# Designing an antibody against a Cryomorphaceae protein

The target is a carboxypeptidase regulatory-like domain-containing protein from Cryomorphaceae, possibly just one domain of it. Its binding site spans several strands and nearby loops.

Target sequence: MKNIYFTLVICLTLMGCSKEPGEGGQASITGKVYVLEYNGNCSELRDEYYGIDEEVYIIAGDDPSYFERVRTGPDGTFWFPYLRKGKYQVYALSENCDVPGQNEAIIKNLEITEKKQNVITETIEVIR

Starting antibody Fv: VH: QVQLQQPGAELVKPGASVKLSCKASGYTSTSDYIHWVKQRPGHGLEWIGEIDLDDGEINYNEKIQKKATLTADKSSSTAFMQLSSLTSEDSAVYYCAREYDPSSGLVWGAGTTVTVSS VL: DILLTQSPAILSVSPGERVSFSCRASQSIFIFLHWYQQRTNGSPRLLIKYATTLESGIPSRFSGSGSGTDFTLSINSVESEDIANYYCQQALTTVTTFGSGTKLEIK

This is the structural model for those sequences.
Amino acid sequence: MKNIYFTLVICLTLMGCSKEPGEGGQASITGKVYVLEYNGNCSELRDEYYGIDEEVYIIAGDDPSYFERVRTGPDGTFWFPYLRKGKYQVYALSENCDVPGQNEAIIKNLEITEKKQNVITETIEVIR
Amino acid sequence: QVQLQQPGAELVKPGASVKLSCKASGYTSTSDYIHWVKQRPGHGLEWIGEIDLDDGEINYNEKIQKKATLTADKSSSTAFMQLSSLTSEDSAVYYCAREYDPSSGLVWGAGTTVTVSS
Amino acid sequence: DILLTQSPAILSVSPGERVSFSCRASQSIFIFLHWYQQRTNGSPRLLIKYATTLESGIPSRFSGSGSGTDFTLSINSVESEDIANYYCQQALTTVTTFGSGTKLEIK
Repeated sequence: MKNIYFTLVICLTLMGCSKEPGEGGQASITGKVYVLEYNGNCSELRDEYYGIDEEVYIIAGDDPSYFERVRTGPDGTFWFPYLRKGKYQVYALSENCDVPGQNEAIIKNLEITEKKQNVITETIEVIR
Repeated sequence: QVQLQQPGAELVKPGASVKLSCKASGYTSTSDYIHWVKQRPGHGLEWIGEIDLDDGEINYNEKIQKKATLTADKSSSTAFMQLSSLTSEDSAVYYCAREYDPSSGLVWGAGTTVTVSS
Repeated sequence: DILLTQSPAILSVSPGERVSFSCRASQSIFIFLHWYQQRTNGSPRLLIKYATTLESGIPSRFSGSGSGTDFTLSINSVESEDIANYYCQQALTTVTTFGSGTKLEIK
């Protein structure tokens, strides 16, 4: 039991013993972006569809900024491959009906718990 | 290019065990998983399991009766599948296959034909 | 487990015709669907990965479409070398599964 404790202490103090979220793994995160088009005062839904060519961003753990950006394909699907285990934030930018002229991030919080896991997000709904 | 070398045939008696090999050569990819797939004559493809040549992680198809034990030798880039307590229903071609990238499609070996006959 | 249902079991067409193979998943697998060709006495050969991406070295007459639960492999002009069994595979989950296959015959 002492050897197990000693090994754990060394790993905690030597930054890099643990696997960190980010690129270089065998897992993935995928999902879709769904667009809700409203009129200028957000009182009437005009159209809705899975958005082509919508930007989606991914953040490793609690990092202050994203490490990769992709665009959705013809069916609204986005895909972030080659990920390590850990926590991630995936977001797309939406118009904000409560604060006109400003965008807000619609964030999905996710965790990859297995080395070869393909995580499907909840659909990211954005206002245009 | 990745190549997977499998012996061509194995003739074994009922009740015996056999150990099939799959040697990977040519290229190291971002995925080191070797898959094993059974195909009986006139039947489709049945996934048995996979093993990671790098760290030895194993995943089996838990919806079928366990006949196979997967092992690997990282230093020789060789995966092994031992089939135990053989019956005539185990007569099949056993393929190994490899991913280039995680969850990508598979590149297949030529297969080993196992014949269980008294 | 995720079941893949391929239909029909046998397709018979004349050379030069367009043919389509169906694969339906029991639940959404998004884009994690691959297609294989297996000629008599041969190993499976990867044709299409991630539902729509043509594998390097595969003739452009092959194409894939679909996402979610309904997937299609198409050959826009069948040639005699295309006589084979065709299988779909889902790779969304660690426990991967194959469809039952569709045999292509040439009249």

The prefixes H: and L: mark the antibody's heavy and light chains, and target residues have no prefix. Numbering runs sequentially along each chain. Each variant is built from and compared with the reference, the best design so far. All structures and outcomes here are computational predictions, not measurements.

1. Is H:E57D with L:L92Q expected to enhance or reduce affinity? H:E57 forms a salt bridge with K115 but lies near the acidic E114, while L:L92 rests against I120 and hydrogen-bonds to N118 through its backbone. The pair is expected to enhance it and becomes the reference. L:Q92 keeps those contacts and adds a hydrogen bond to the N118 backbone. The shorter H:D57 only grazes K115 but may ease repulsion from E114. Either mutation could be responsible.

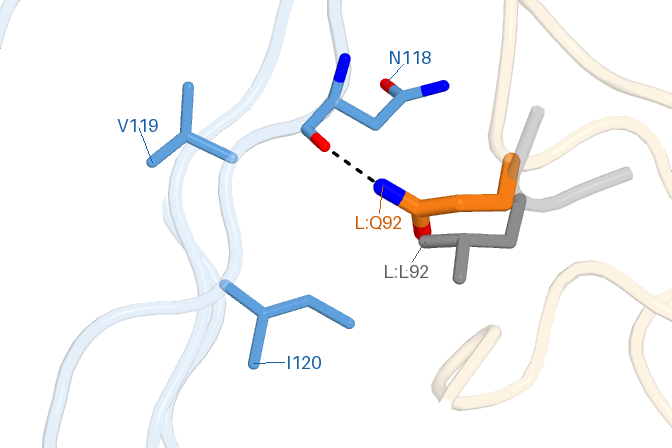
L:L92Q beside N118, V119 and I120, with the old side chain gray, the new one orange and target residues blue. The close-ups each come from a single predicted structure, whose polar contacts are dashed; some don't hold up in repeat predictions, and the text doesn't count them.

2. How would H:Y33E, H:E50Y, H:D55Y and L:I29F change the interaction? H:Y33 lies against Q26, K115 and K116, H:E50 pairs with K116, H:D55 pairs with K115, and L:I29 brushes I120. They are predicted to weaken it greatly. No reliable bound structure emerges, so the cause is uncertain, but removing a ring and neighboring acids together may dismantle the surface that holds these lysines.

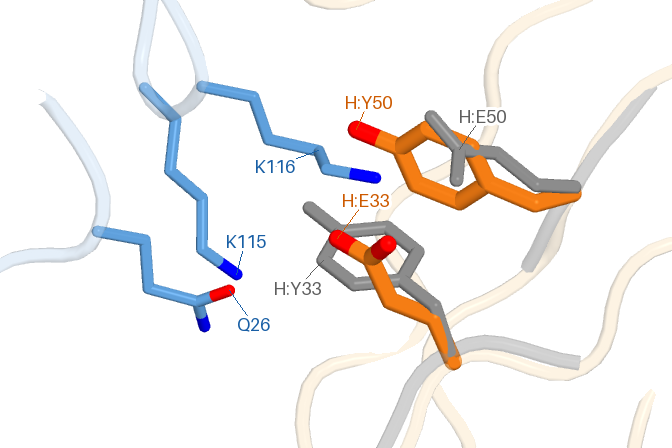
H:Y33E and H:E50Y, overlaid on the reference pose, with Q26, K115 and K116.

3. Do H:D55Y and L:F30N give better predicted affinity than the reference has? H:D55 bridges to K115, and L:F30 covers T30, T77, W79 and I120. No, it is about equal, and the reference stays. H:Y55 scarcely reaches K115, and H:Y33 loses that lysine, but H:D57 picks up the salt bridge. L:N30 keeps T30 and I120 and hydrogen-bonds to the G31 backbone. New polar contacts plausibly offset the losses.

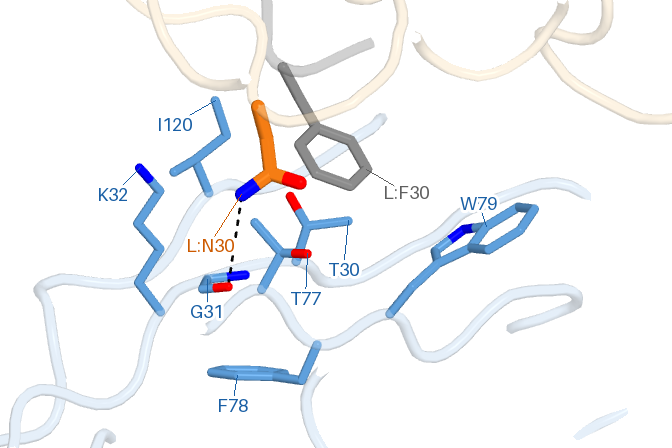
L:F30N among T30, G31, K32, T77, W79 and I120.

4. Is modelled binding stronger or weaker with H:D52Y, H:D57E, H:P102E and L:F30Y? H:D52 pairs with K115, which H:D57 skims; H:P102 sits against Q26 and Y82; and L:F30 covers the patch around T30. Much weaker. The antibody cannot be placed reliably. Losing the H:D52 charge or the rigid proline could matter, but the effects cannot be separated.

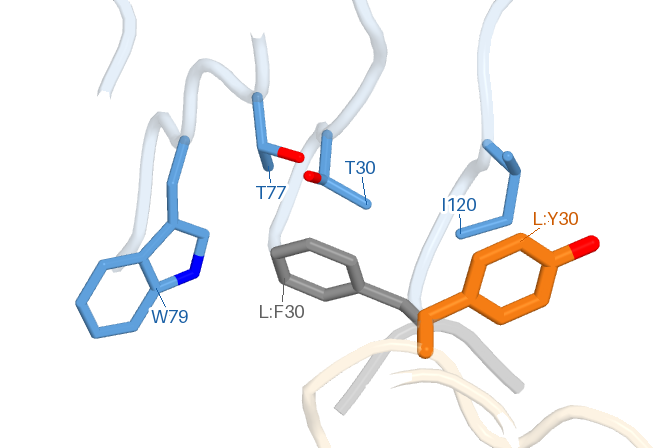
L:F30Y with T30, T77, W79 and I120.

5. Would H:E50Y and L:F32M be worth keeping? H:E50 forms a salt bridge with K116, and L:F32 contacts W79 and N118. No, predicted binding declines. H:Y50 still touches K116 but cannot balance its charge, while the flexible L:M32 retains W79 and loses N118. Either loss could explain the decline.

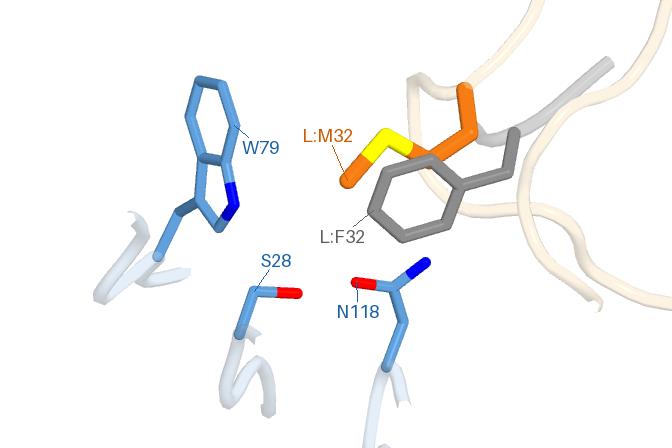
L:F32M with S28, W79 and N118.

6. If H:Y33P and H:S103L were the only differences, would binding remain the same? H:Y33 contacts Q26, K115 and K116, and H:S103 hydrogen-bonds to N118. No, it is predicted to fall sharply. There is no dependable structure to inspect, but proline lacks tyrosine's broad face and may distort the loop, and leucine lacks serine's hydroxyl.

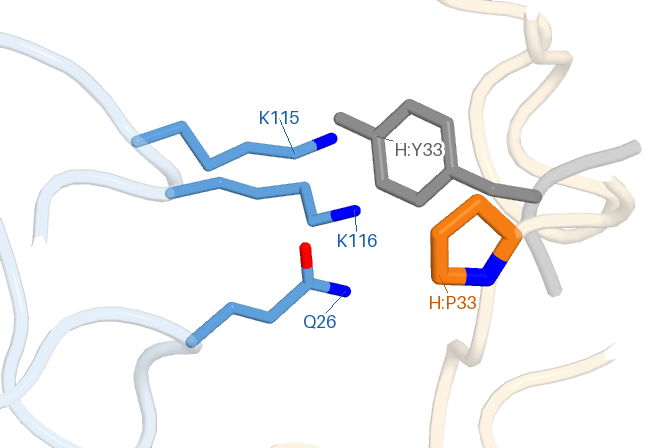
H:Y33P with Q26, K115 and K116.

7. Is L:A91I expected to raise or lower affinity? L:A91 hydrogen-bonds to N118 through its backbone. It is expected to lower it. That bond survives, so the contacts do not explain the result; perhaps the branched side chain crowds its own loop.

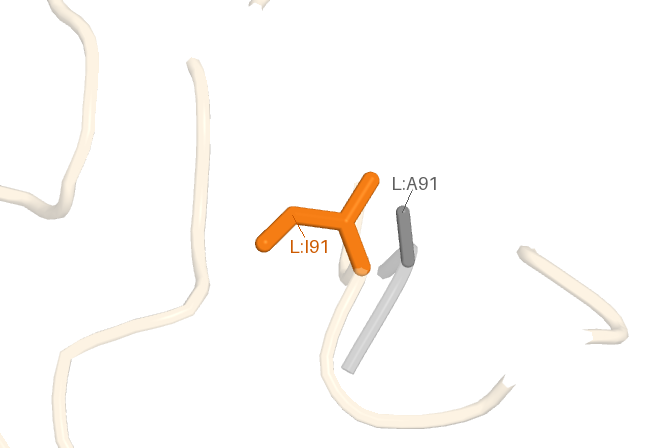
L:A91I, with no target residue near enough to draw.

8. How would L:I31H, at a residue resting on W79, change the interaction? It is predicted to make little difference and is not adopted. Histidine also lies against W79, suggesting that either side chain suits this spot. Elsewhere, L:S67 gains a hydrogen bond to D75, while H:Y33 loses its bond to K115.

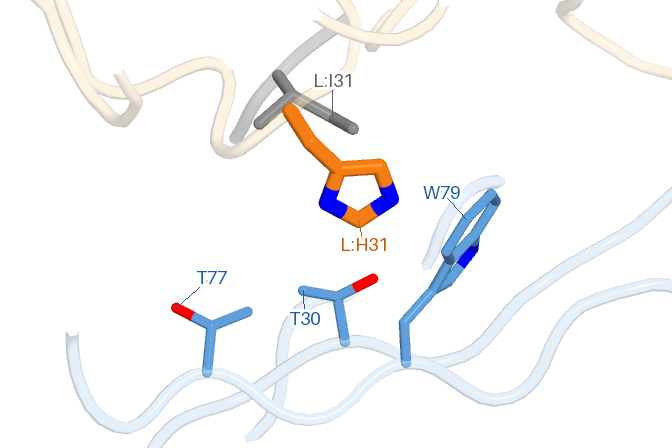
L:I31H with T30, T77 and W79.

9. Do H:E99L and L:F30Y improve on the reference's affinity? H:E99 pairs with K116, and L:F30 touches T30, T77, W79 and I120. No, predicted affinity is far poorer, and the bound arrangement is uncertain. Leucine cannot balance the lysine's charge, which is a plausible cause. However, L:F30Y also appears in variant 4, so its added hydroxyl may contribute.

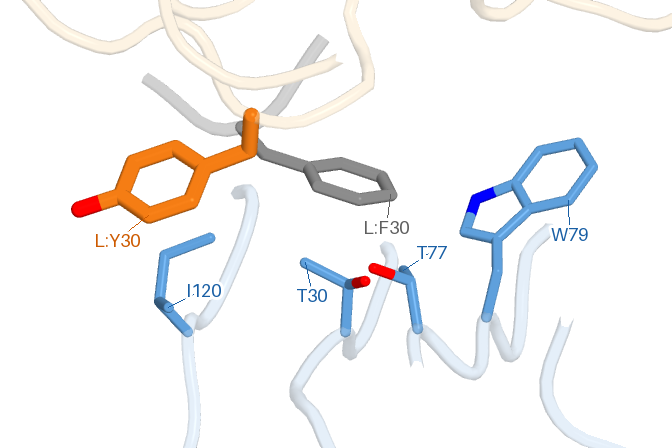
L:F30Y beside T30, T77, W79 and I120.

10. Stronger or weaker: which describes binding with H:P102N and L:Y50D? H:P102 meets Q26 and Y82, and L:Y50 leans on W79. Far weaker, in the prediction. H:N102 retains only Y82, L:D50 makes no lasting contact, and the hydrogen bonds from H:Y33 to K115 and H:S103 to N118 disappear. A small acid probably covers tryptophan poorly, and losing proline may loosen the heavy-chain loop.

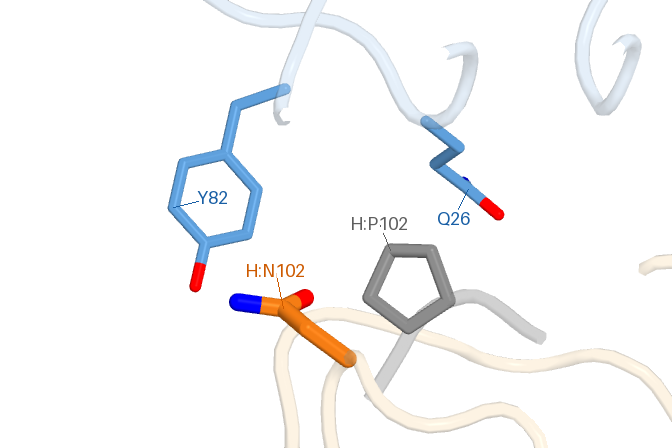
H:P102N with Q26 and Y82.

11. Would H:Y33A, H:P102Q, L:F30L and L:I31Y be worth adopting? H:Y33 and H:P102 together touch Q26, Y82, K115 and K116, while L:F30 and L:I31 both meet W79. No, computed binding declines steeply. No trustworthy complex results, so blame cannot be assigned, although every earlier variant replacing H:Y33 or H:P102 also fares badly.

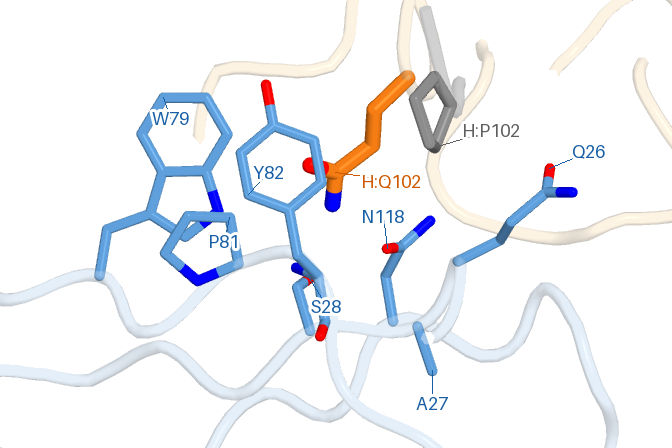
H:P102Q, overlaid on the reference pose, near Q26, W79, Y82 and N118.

12. Would binding stay the same with H:T30P, L:I31H, L:Q92L and L:T96S? H:T30 grazes Q26 and Y82, L:I31 touches W79, L:Q92 engages N118 and I120, and L:T96 has no stable target contact. No, it is predicted to increase, and this becomes the reference. The mutated positions keep similar contacts, except that L:L92 gives up glutamine's extra hydrogen bond. Elsewhere, H:D101 settles against Y82, L:S67 bonds to D75, and L:F30 leaves T77. Proline may steady its loop, but no single mutation can take the credit.

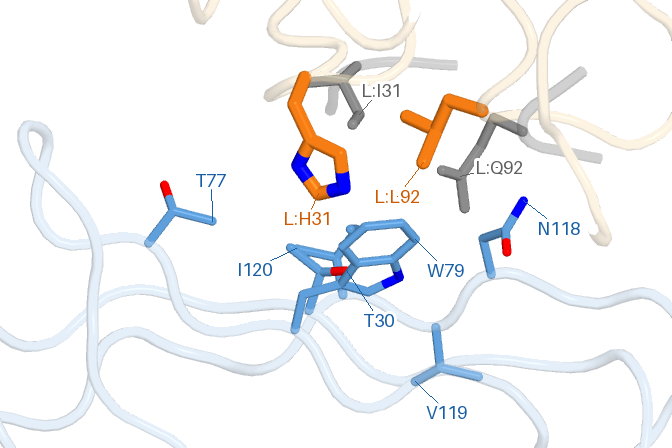
L:Q92L and L:I31H with T30, T77, W79, N118, V119 and I120.

13. Are H:D52Y, H:D101V, L:L92A and L:T94S expected to enhance or reduce affinity? H:D52 bonds to Q26 and K115, H:D101 bonds to Y82, L:L92 meets N118 and I120, and L:T94 brushes K116. They are expected to reduce it greatly. H:Y52 keeps Q26 but forfeits the K115 salt bridge, H:V101 trades Y82 for W79, and L:A92 no longer reaches I120. L:H31 also loses W79. Closer contact between L:S94 and K116 apparently cannot compensate.

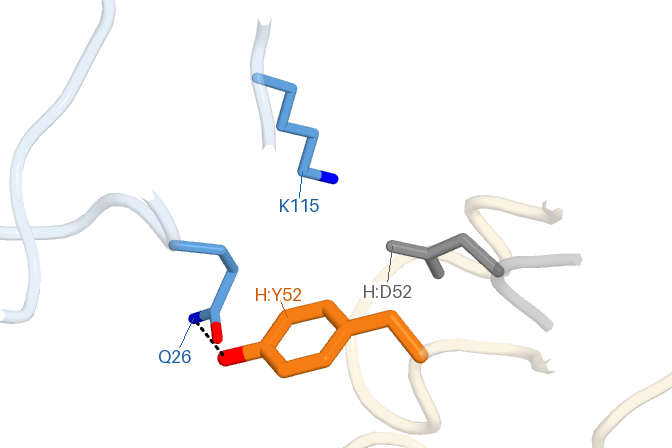
H:D52Y with Q26 and K115.

14. How would H:Y100D and L:T93S change the interaction? Neither original residue touches the target consistently. They are predicted to strengthen it, and both enter the reference. The replacements make no consistent contact either, leaving the gain unexplained; loop shape or longer-range attraction to the lysines might contribute.

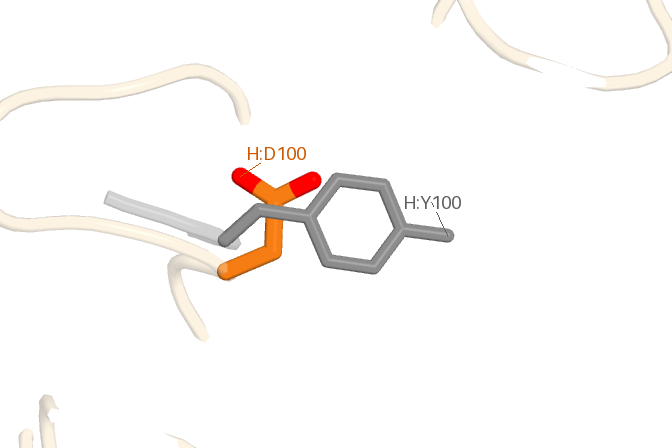
H:Y100D, with no target residue close enough to show.

15. Does L:Y50W, at a ring lying against W79, give better affinity than the reference has? Yes, predicted affinity is better, and the mutation is kept. L:W50 still contacts W79, although L:F32 no longer does. As the only mutation, it earns the credit, probably because its larger ring covers the target's tryptophan more fully.

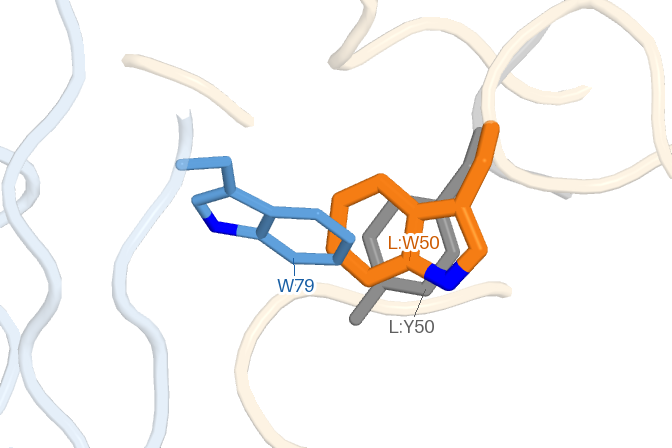
L:Y50W with W79.

The best design is variant 15, which carries H:T30P, H:E57D, H:Y100D, L:I31H, L:Y50W, L:T93S and L:T96S. Its interface is modelled with confidence, and its predicted binding is far better than the starting antibody's.

Final antibody Fv: VH: QVQLQQPGAELVKPGASVKLSCKASGYTSPSDYIHWVKQRPGHGLEWIGEIDLDDGDINYNEKIQKKATLTADKSSSTAFMQLSSLTSEDSAVYYCAREDDPSSGLVWGAGTTVTVSS VL: DILLTQSPAILSVSPGERVSFSCRASQSIFHFLHWYQQRTNGSPRLLIKWATTLESGIPSRFSGSGSGTDFTLSINSVESEDIANYYCQQALSTVSTFGSGTKLEIK

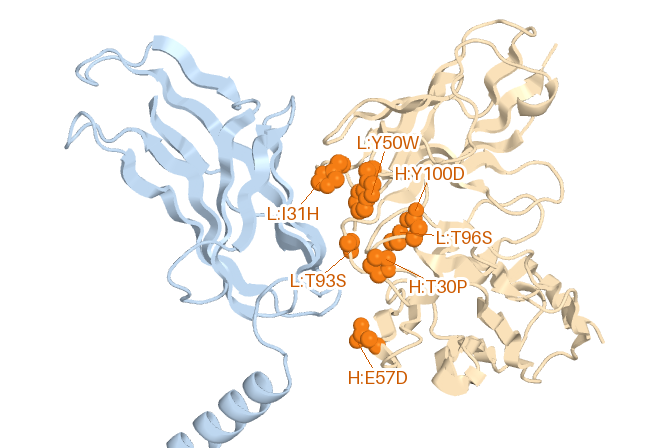
The final complex, with the target pale blue, the antibody pale orange and side chains that differ from the start as orange spheres.

Against K115 and K116, the predictions favor acidic side chains around an aromatic ring: H:D52 for K115, H:E50 and H:E99 for K116, and H:Y33 against both. H:D55 appears more dispensable when H:D57 can take over. Beside Y82, they favor keeping H:D101 and the rigid H:P102.

On the strands, the predictions favor a large aromatic at L:50 against W79, with isoleucine or histidine at L:31. N118 is held by H:S103, the L:F32 ring and the backbone of L:91 and L:92. Alanine is preferred to isoleucine at L:91, while leucine or glutamine at L:92 reaches I120, as does L:F30.

The predictions discourage removing the central acids, replacing H:Y33 or H:P102, putting tyrosine at L:30, or putting aspartate at L:50. These warnings rest on combined mutations, so they are less certain than the preferences isolated for L:W50 and L:A91.